Editing a nanobody against a TonB family protein

The target is a TonB family protein from Brevundimonas sp., possibly a single domain of it: MREPPRASLIRNPSWERQPTAEQMMRAYPGRALERGVAGSVALNCLVAADGVVSGCAVTGETPTGNGFGPAAQRLSRFFRVNPRTVDGAAEGSRVVINLRFVPPAE

The starting nanobody, numbered sequentially along its chain: EVKLVESGGGLVQPGGSLRLSCAASGSISSLAAMGWYRQTPGKQRDLVADIFLGVIEIYGDSVKGRFTISRDNTKNTVYLQMNSLKPEDTAVYYCYGRDETGNKYWGQGTQVTVSS

Modelled complex:
Amino acid sequence: MREPPRASLIRNPSWERQPTAEQMMRAYPGRALERGVAGSVALNCLVAADGVVSGCAVTGETPTGNGFGPAAQRLSRFFRVNPRTVDGAAEGSRVVINLRFVPPAE
Amino acid sequence: EVKLVESGGGLVQPGGSLRLSCAASGSISSLAAMGWYRQTPGKQRDLVADIFLGVIEIYGDSVKGRFTISRDNTKNTVYLQMNSLKPEDTAVYYCYGRDETGNKYWGQGTQVTVSS
Repeated sequence: MREPPRASLIRNPSWERQPTAEQMMRAYPGRALERGVAGSVALNCLVAADGVVSGCAVTGETPTGNGFGPAAQRLSRFFRVNPRTVDGAAEGSRVVINLRFVPPAE
Repeated sequence: EVKLVESGGGLVQPGGSLRLSCAASGSISSLAAMGWYRQTPGKQRDLVADIFLGVIEIYGDSVKGRFTISRDNTKNTVYLQMNSLKPEDTAVYYCYGRDETGNKYWGQGTQVTVSS
């Protein structure tokens, strides 16, 4: 018995649902895209009963001031972890989402 | 109808690098996403990296900063550059794809072993 489950942390989730191509394209911050700026965001989110994530906190954002944090948060509603990707139900766990926005090559 | 063929697995020393590739073949228009999961004995398959249309990448927390996913959309081919490899990266690495309608495809897996 290593530790009591409080807020289990899923670092490498098995995604049941992820954003569509259209949702992803719309999420890229417009000014960052025009300027060709790439960005990285780390989120920490609560897993709900059906595996949908919510309450995502931005735990890392590089660079700041380009809208990547809020963009990642808006995308988060389209993610669902497999409700059975951990030992038992995933509900009540926290999940890490590490996103990198990469401008299209010309 | 879609086949995913992995290559590039093998034995490598800690701190070393390895590059995996996965080509989708068969009659398909395109895959919306491609990526990699990995599995160790007695555990579930875990996300390594996923790439959507070449513009958004998602990484497992244990590999971010060390692994880089990239995709050649014209060939439906995905690559995984694995740097700073550790013994805990030892696993079977499965190529993964999802088409526009949500159908999922898995490769047969390639073994990566990180050991002295």

All structures and binding effects here are computed predictions, and none has been measured.

What does F to R at position 52 do? The binder's F52, in CDR2, rests against target Q18 and M24.

Result: The variant underperforms in silico and is set aside. Arginine reaches the same residues, and binder R98 gains a hydrogen bond to the target's E16 backbone, but a charge probably sits poorly beside the nonpolar M24.

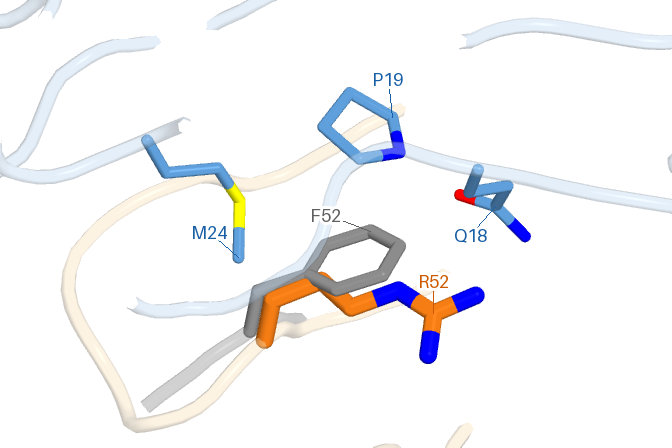
F to R at position 52 near target Q18, P19 and M24, with the old side chain gray, the new one orange and the target blue. Only one of the repeated predictions is pictured each time, with dashes for its possible hydrogen bonds; the discussion ignores those that don't recur across predictions.

How does V to L at position 55 fare? This CDR2 valine touches target P104 and forms a backbone hydrogen bond with target V102.

Result: A predicted gain makes this the working design. Leucine keeps the same contacts, so they leave the improvement unexplained.

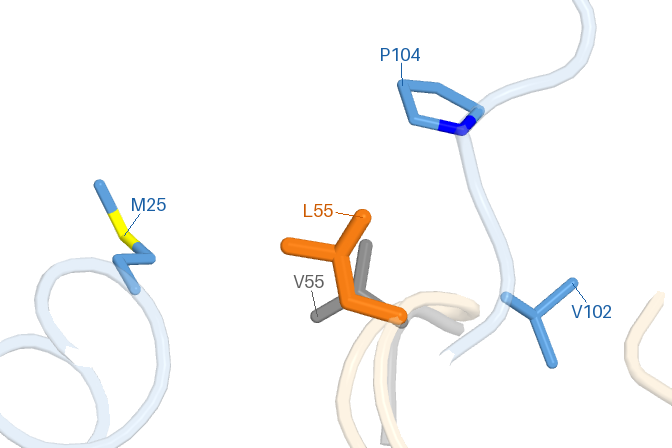
V to L at position 55, with target M25, V102 and P104.

What about A to D at position 32? This CDR1 alanine has no lasting contact with the target.

Result: The variant outperforms in silico, and the edit is kept. Aspartate meets target A21 at the start of a helix, where a negative charge is often welcome. A wider settling may also help: binder Q44 reaches target T85, binder L55 reaches target M25, and binder R98 hydrogen-bonds to the target's Q18 backbone.

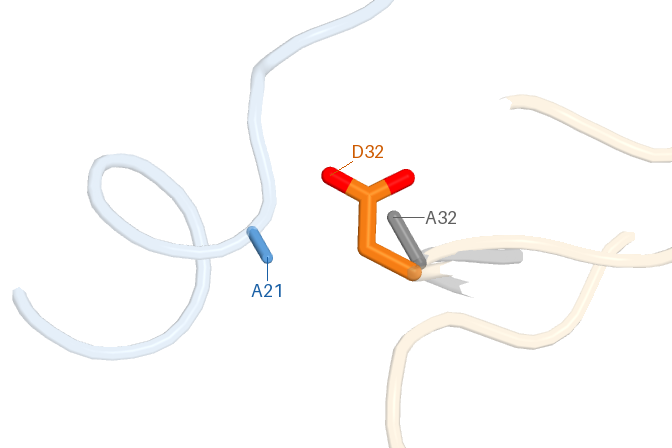
A to D at position 32, with target A21.

What follows from I to N at position 58? The CDR2 isoleucine nestles against target F79 and L99.

Result: The predicted loss is large, and I58 stays. The model cannot place the variant reliably. A polar amide probably cannot replace a hydrocarbon side chain on this greasy patch.

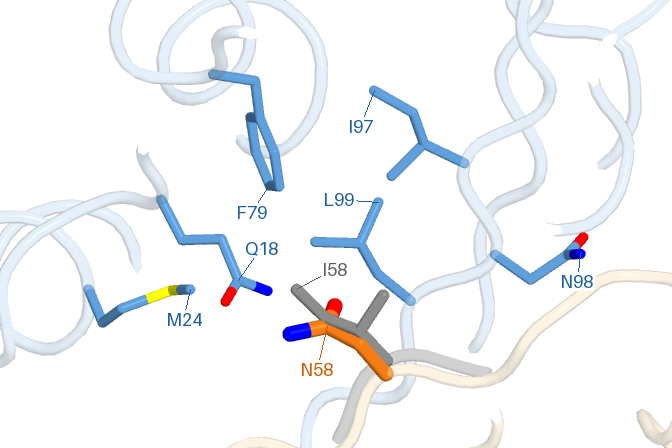
I to N at position 58, laid onto the earlier pose, with target residues including F79 and L99.

What does L to F at position 31 bring? This CDR1 leucine makes no consistent target contact.

Result: Predicted binding is about level, so the edit is dropped. Phenylalanine does not engage the target either.

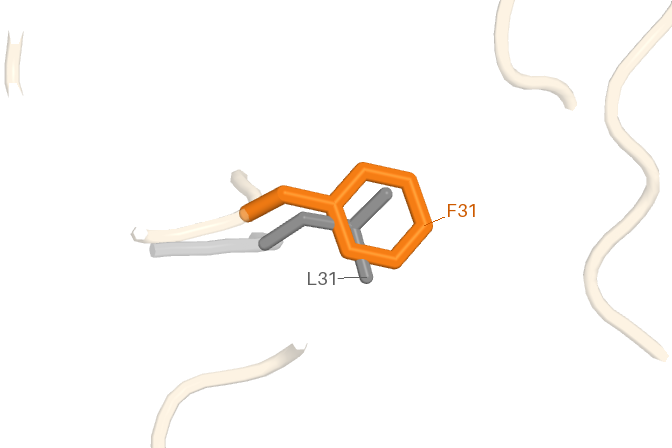
L to F at position 31, with no target residue close enough to draw.

How does L to A at position 53 compare? The CDR2 leucine lies against target A21 and M25.

Result: The variant performs much the same in silico and is not adopted. Alanine touches only target M25, while binder D32 gains a hydrogen bond to the target's A21 backbone. Leucine's bulk appears dispensable.

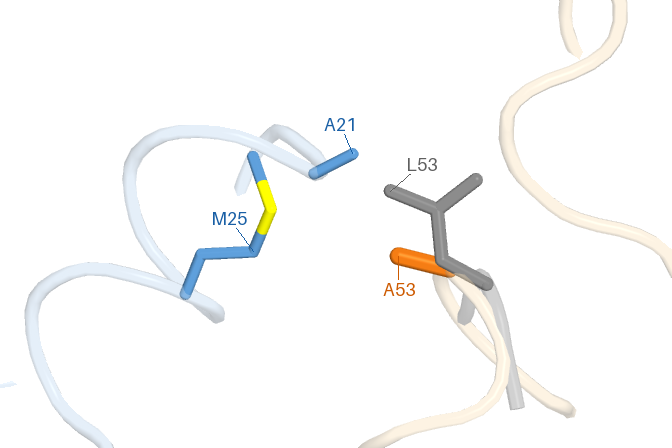
L to A at position 53, with target A21 and M25.

What happens with G to S at position 54, Y to F at position 96 and R to S at position 98 together? Binder G54 grazes target V102. In CDR3, Y96 hydrogen-bonds to target Q18, and R98 to the backbone of target Q18 and P19.

Result: There is little predicted change, and the working design stands. Serine 54 still only brushes the target, and both CDR3 positions lose contact. Their hydrogen bonds may add little, since water can satisfy such groups too.

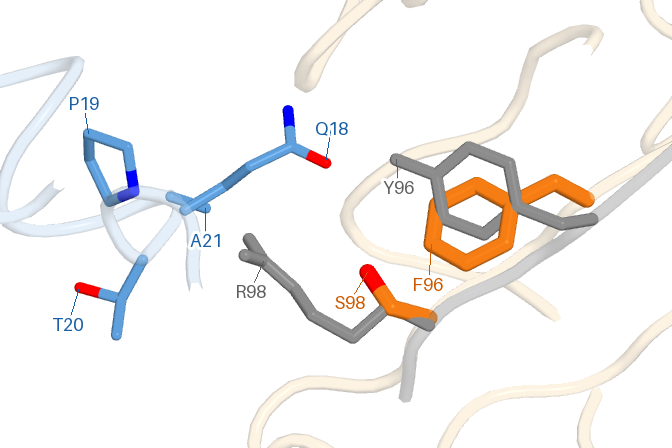
R to S at position 98 and Y to F at position 96, with target Q18, P19, T20 and A21.

What about combining F to L at position 52, G to I at position 54 and I to T at position 56? Binder F52 touches target Q18 and M24, G54 skims target V102, and I56 lies on target M24 and F101.

Result: By the model, the variant is far less likely to bind, and it is discarded. Binder L52 and T56 retain only target M24, while I54 just brushes target V102 to P104. Thinner nonpolar packing is a plausible cause, though no edit is isolated.

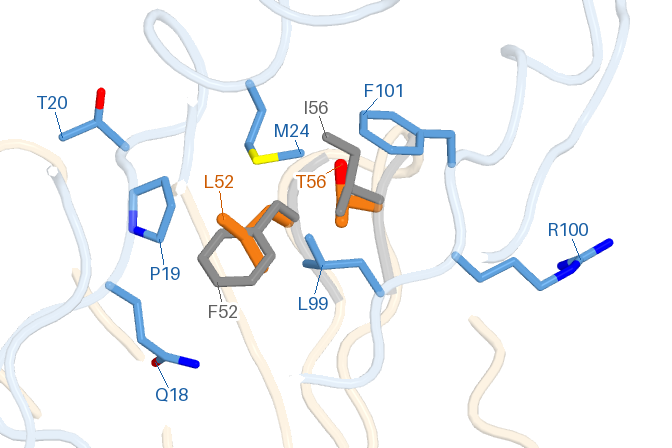
I to T at position 56 and F to L at position 52, with target residues including Q18, M24 and F101.

What does Y to K at position 59 do? This CDR2 tyrosine hydrogen-bonds to target N98 through its backbone.

Result: This is a far poorer predicted binder, with no dependable placement, so Y59 stays. Lysine has the same backbone, so those bonds do not explain the loss. The ring may brace the binder's strand, or a positive charge may be unwelcome near target R11.

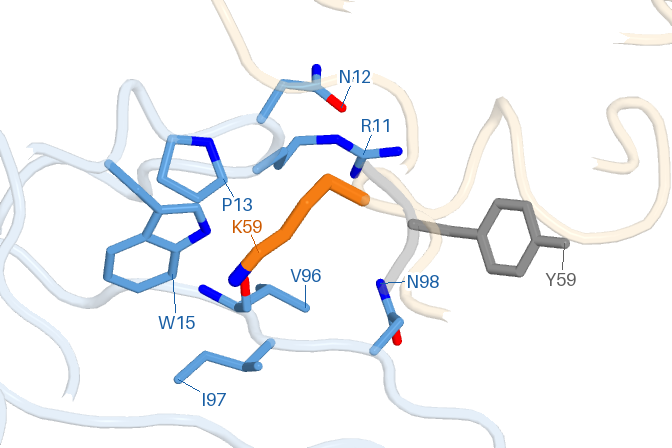
Y to K at position 59, laid onto the earlier pose, with target residues including R11, P13, W15 and N98.

How does L to V at position 55, a return to the starting residue, fare? The binder's leucine touches target M25 and P104 and pairs backbones with target V102.

Result: The two are roughly tied in silico, and leucine remains. Valine makes the same contacts. Leucine's earlier advantage may be modest or depend on context, since the binder now carries D32.

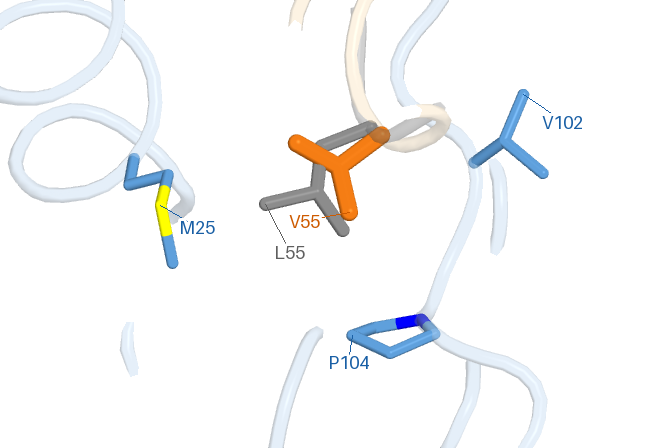
L to V at position 55, with target M25, V102 and P104.

What comes of F to I at position 52, L to A at position 53 and I to L at position 56? Binder F52 contacts target Q18 and M24, L53 contacts target A21 and M25, and I56 contacts target M24 and F101.

Result: The variant is a better predicted binder and becomes the working design. Binder I52 shifts to target P19, A53 touches target A21, L56 adds target L99, and L55 now reaches target M24. The nonpolar side chains seem to fit better as a set. The alanine edit was neutral alone, and neither of the others is isolated.

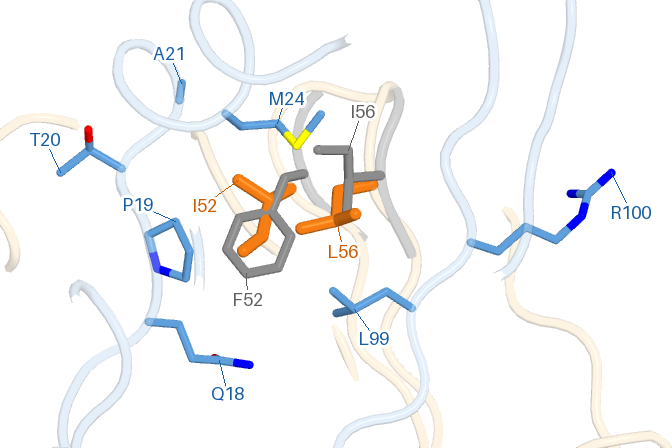
I to L at position 56 and F to I at position 52, with target residues including P19, M24 and L99.

What about I to W at position 52, E to D at position 57 and K to N at position 104? Binder I52 touches target P19. Binder E57 makes a salt bridge and a backbone hydrogen bond with target R100 and touches target V102. In CDR3, K104 hydrogen-bonds to the target's E16 backbone.

Result: The variant underperforms badly in silico and is rejected. Tryptophan spreads over target W15, Q18, P19, M24 and F79. Aspartate holds target R100 but loses V102, and asparagine loses contact. Binder D32 leaves target A21, and framework hydrogen bonds to target P13 and S14 vanish. The bulky ring may wedge the partners apart, though the edits cannot be separated.

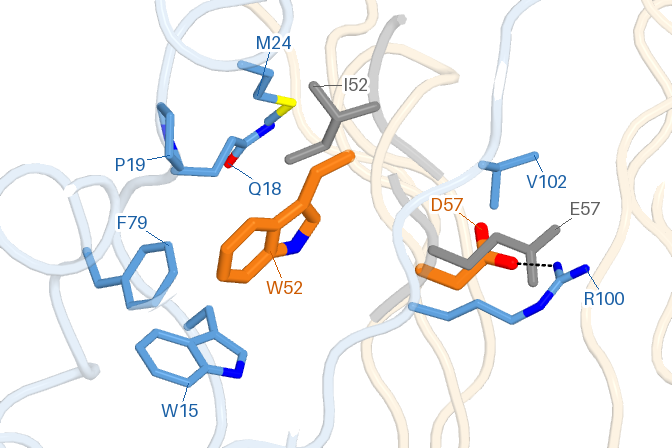
I to W at position 52 and E to D at position 57, with target residues including W15, M24, F79 and R100.

How do I to Y at position 58, Y to Q at position 59 and R to T at position 98 fare together? Binder I58 sits on target F79 and L99, Y59 pairs with target N98, and R98 bonds to the backbone of target Q18 and P19.

Result: A large predicted loss, with no trustworthy pose, rules the set out. Positions 58 and 59 are the likelier causes, since each proved sensitive alone, whereas binder R98 was replaced earlier in a neutral variant.

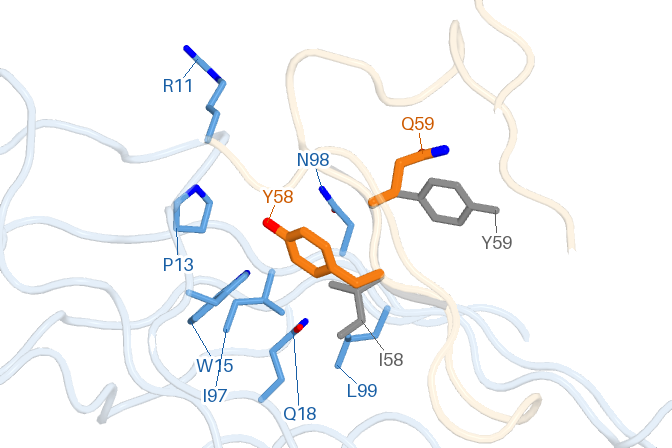
I to Y at position 58 and Y to Q at position 59, with target residues including W15, N98 and L99.

What does I to T at position 52 do? The binder's isoleucine rests on target P19.

Result: The model rates the variant less likely to bind, so isoleucine stays. Threonine touches target A21 instead. Binder D32 and Y96 gain hydrogen bonds, but binder L47 loses target W15 and binder I58 loses target L99. The smaller, polar side chain probably loosens the nonpolar packing.

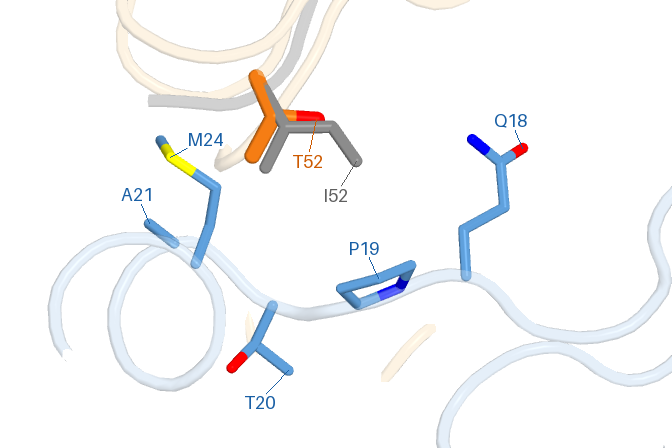
I to T at position 52, with target residues including P19, A21 and M24.

What follows from K to E at position 104? The binder's lysine hydrogen-bonds to the target's E16 backbone.

Result: Predicted binding hardly moves, and the edit is not kept. Glutamate makes no lasting contact, suggesting that the bond contributes little.

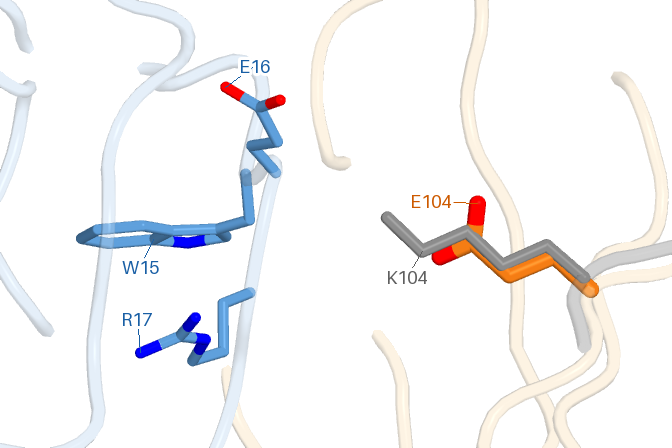
K to E at position 104, with target W15, E16 and R17.

How does L to F at position 56 compare? The binder's leucine touches target M24, L99 and F101.

Result: The variant is an equally good predicted binder, near enough, and leucine stays. Phenylalanine trades target L99 for M25 and Y28. Binder I52 moves from target P19 to Q18, A21 and M24, and binder L55 loses target M24. The patch seems to accept either arrangement.

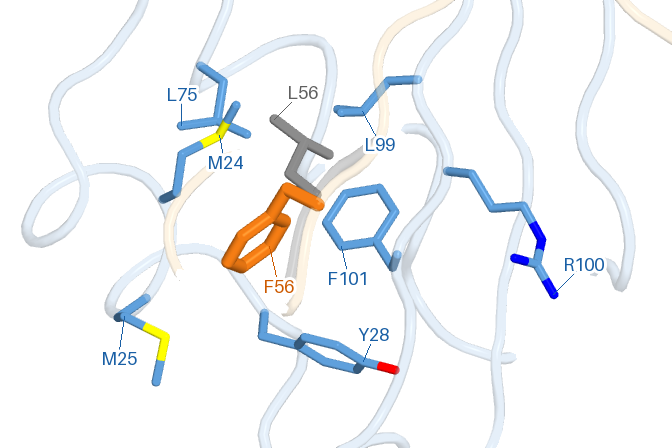
L to F at position 56, with target residues including M24, M25, Y28, L99 and F101.

The best design carries D32, I52, A53, L55 and L56, and it far outperforms the starting nanobody in silico, with a confidently modelled interface: EVKLVESGGGLVQPGGSLRLSCAASGSISSLDAMGWYRQTPGKQRDLVADIIAGLLEIYGDSVKGRFTISRDNTKNTVYLQMNSLKPEDTAVYYCYGRDETGNKYWGQGTQVTVSS

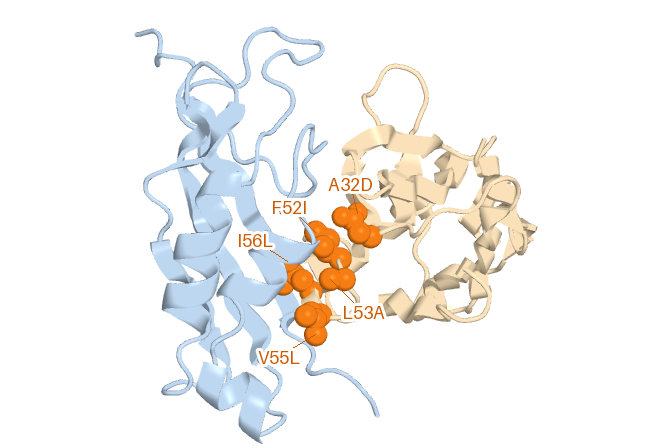
The final complex, with the target pale blue, the binder pale orange and the side chains changed from the start as orange spheres.

For this target, the predictions favor a CDR2 strand that pairs, through binder positions 55, 57 and 59, with the backbone of target V102, R100 and N98. Binder E57 adds a salt bridge to target R100, and framework residues D61, S62 and K64, never varied, hold target R11, N12 and N98.

Around that strand, the predictions favor nonpolar side chains: isoleucine at binder position 58 against target F79 and L99, isoleucine at 52, leucine or valine at 55, and leucine or phenylalanine at 56. They also favor tyrosine at 59 and aspartate at 32, beside the target's helix. Binder positions 31 and 53 and the tested CDR3 sites appear tolerant. The predictions argue against polar or charged residues at 52 and 58, lysine at 59 and, less certainly, tryptophan at 52 or threonine at 56.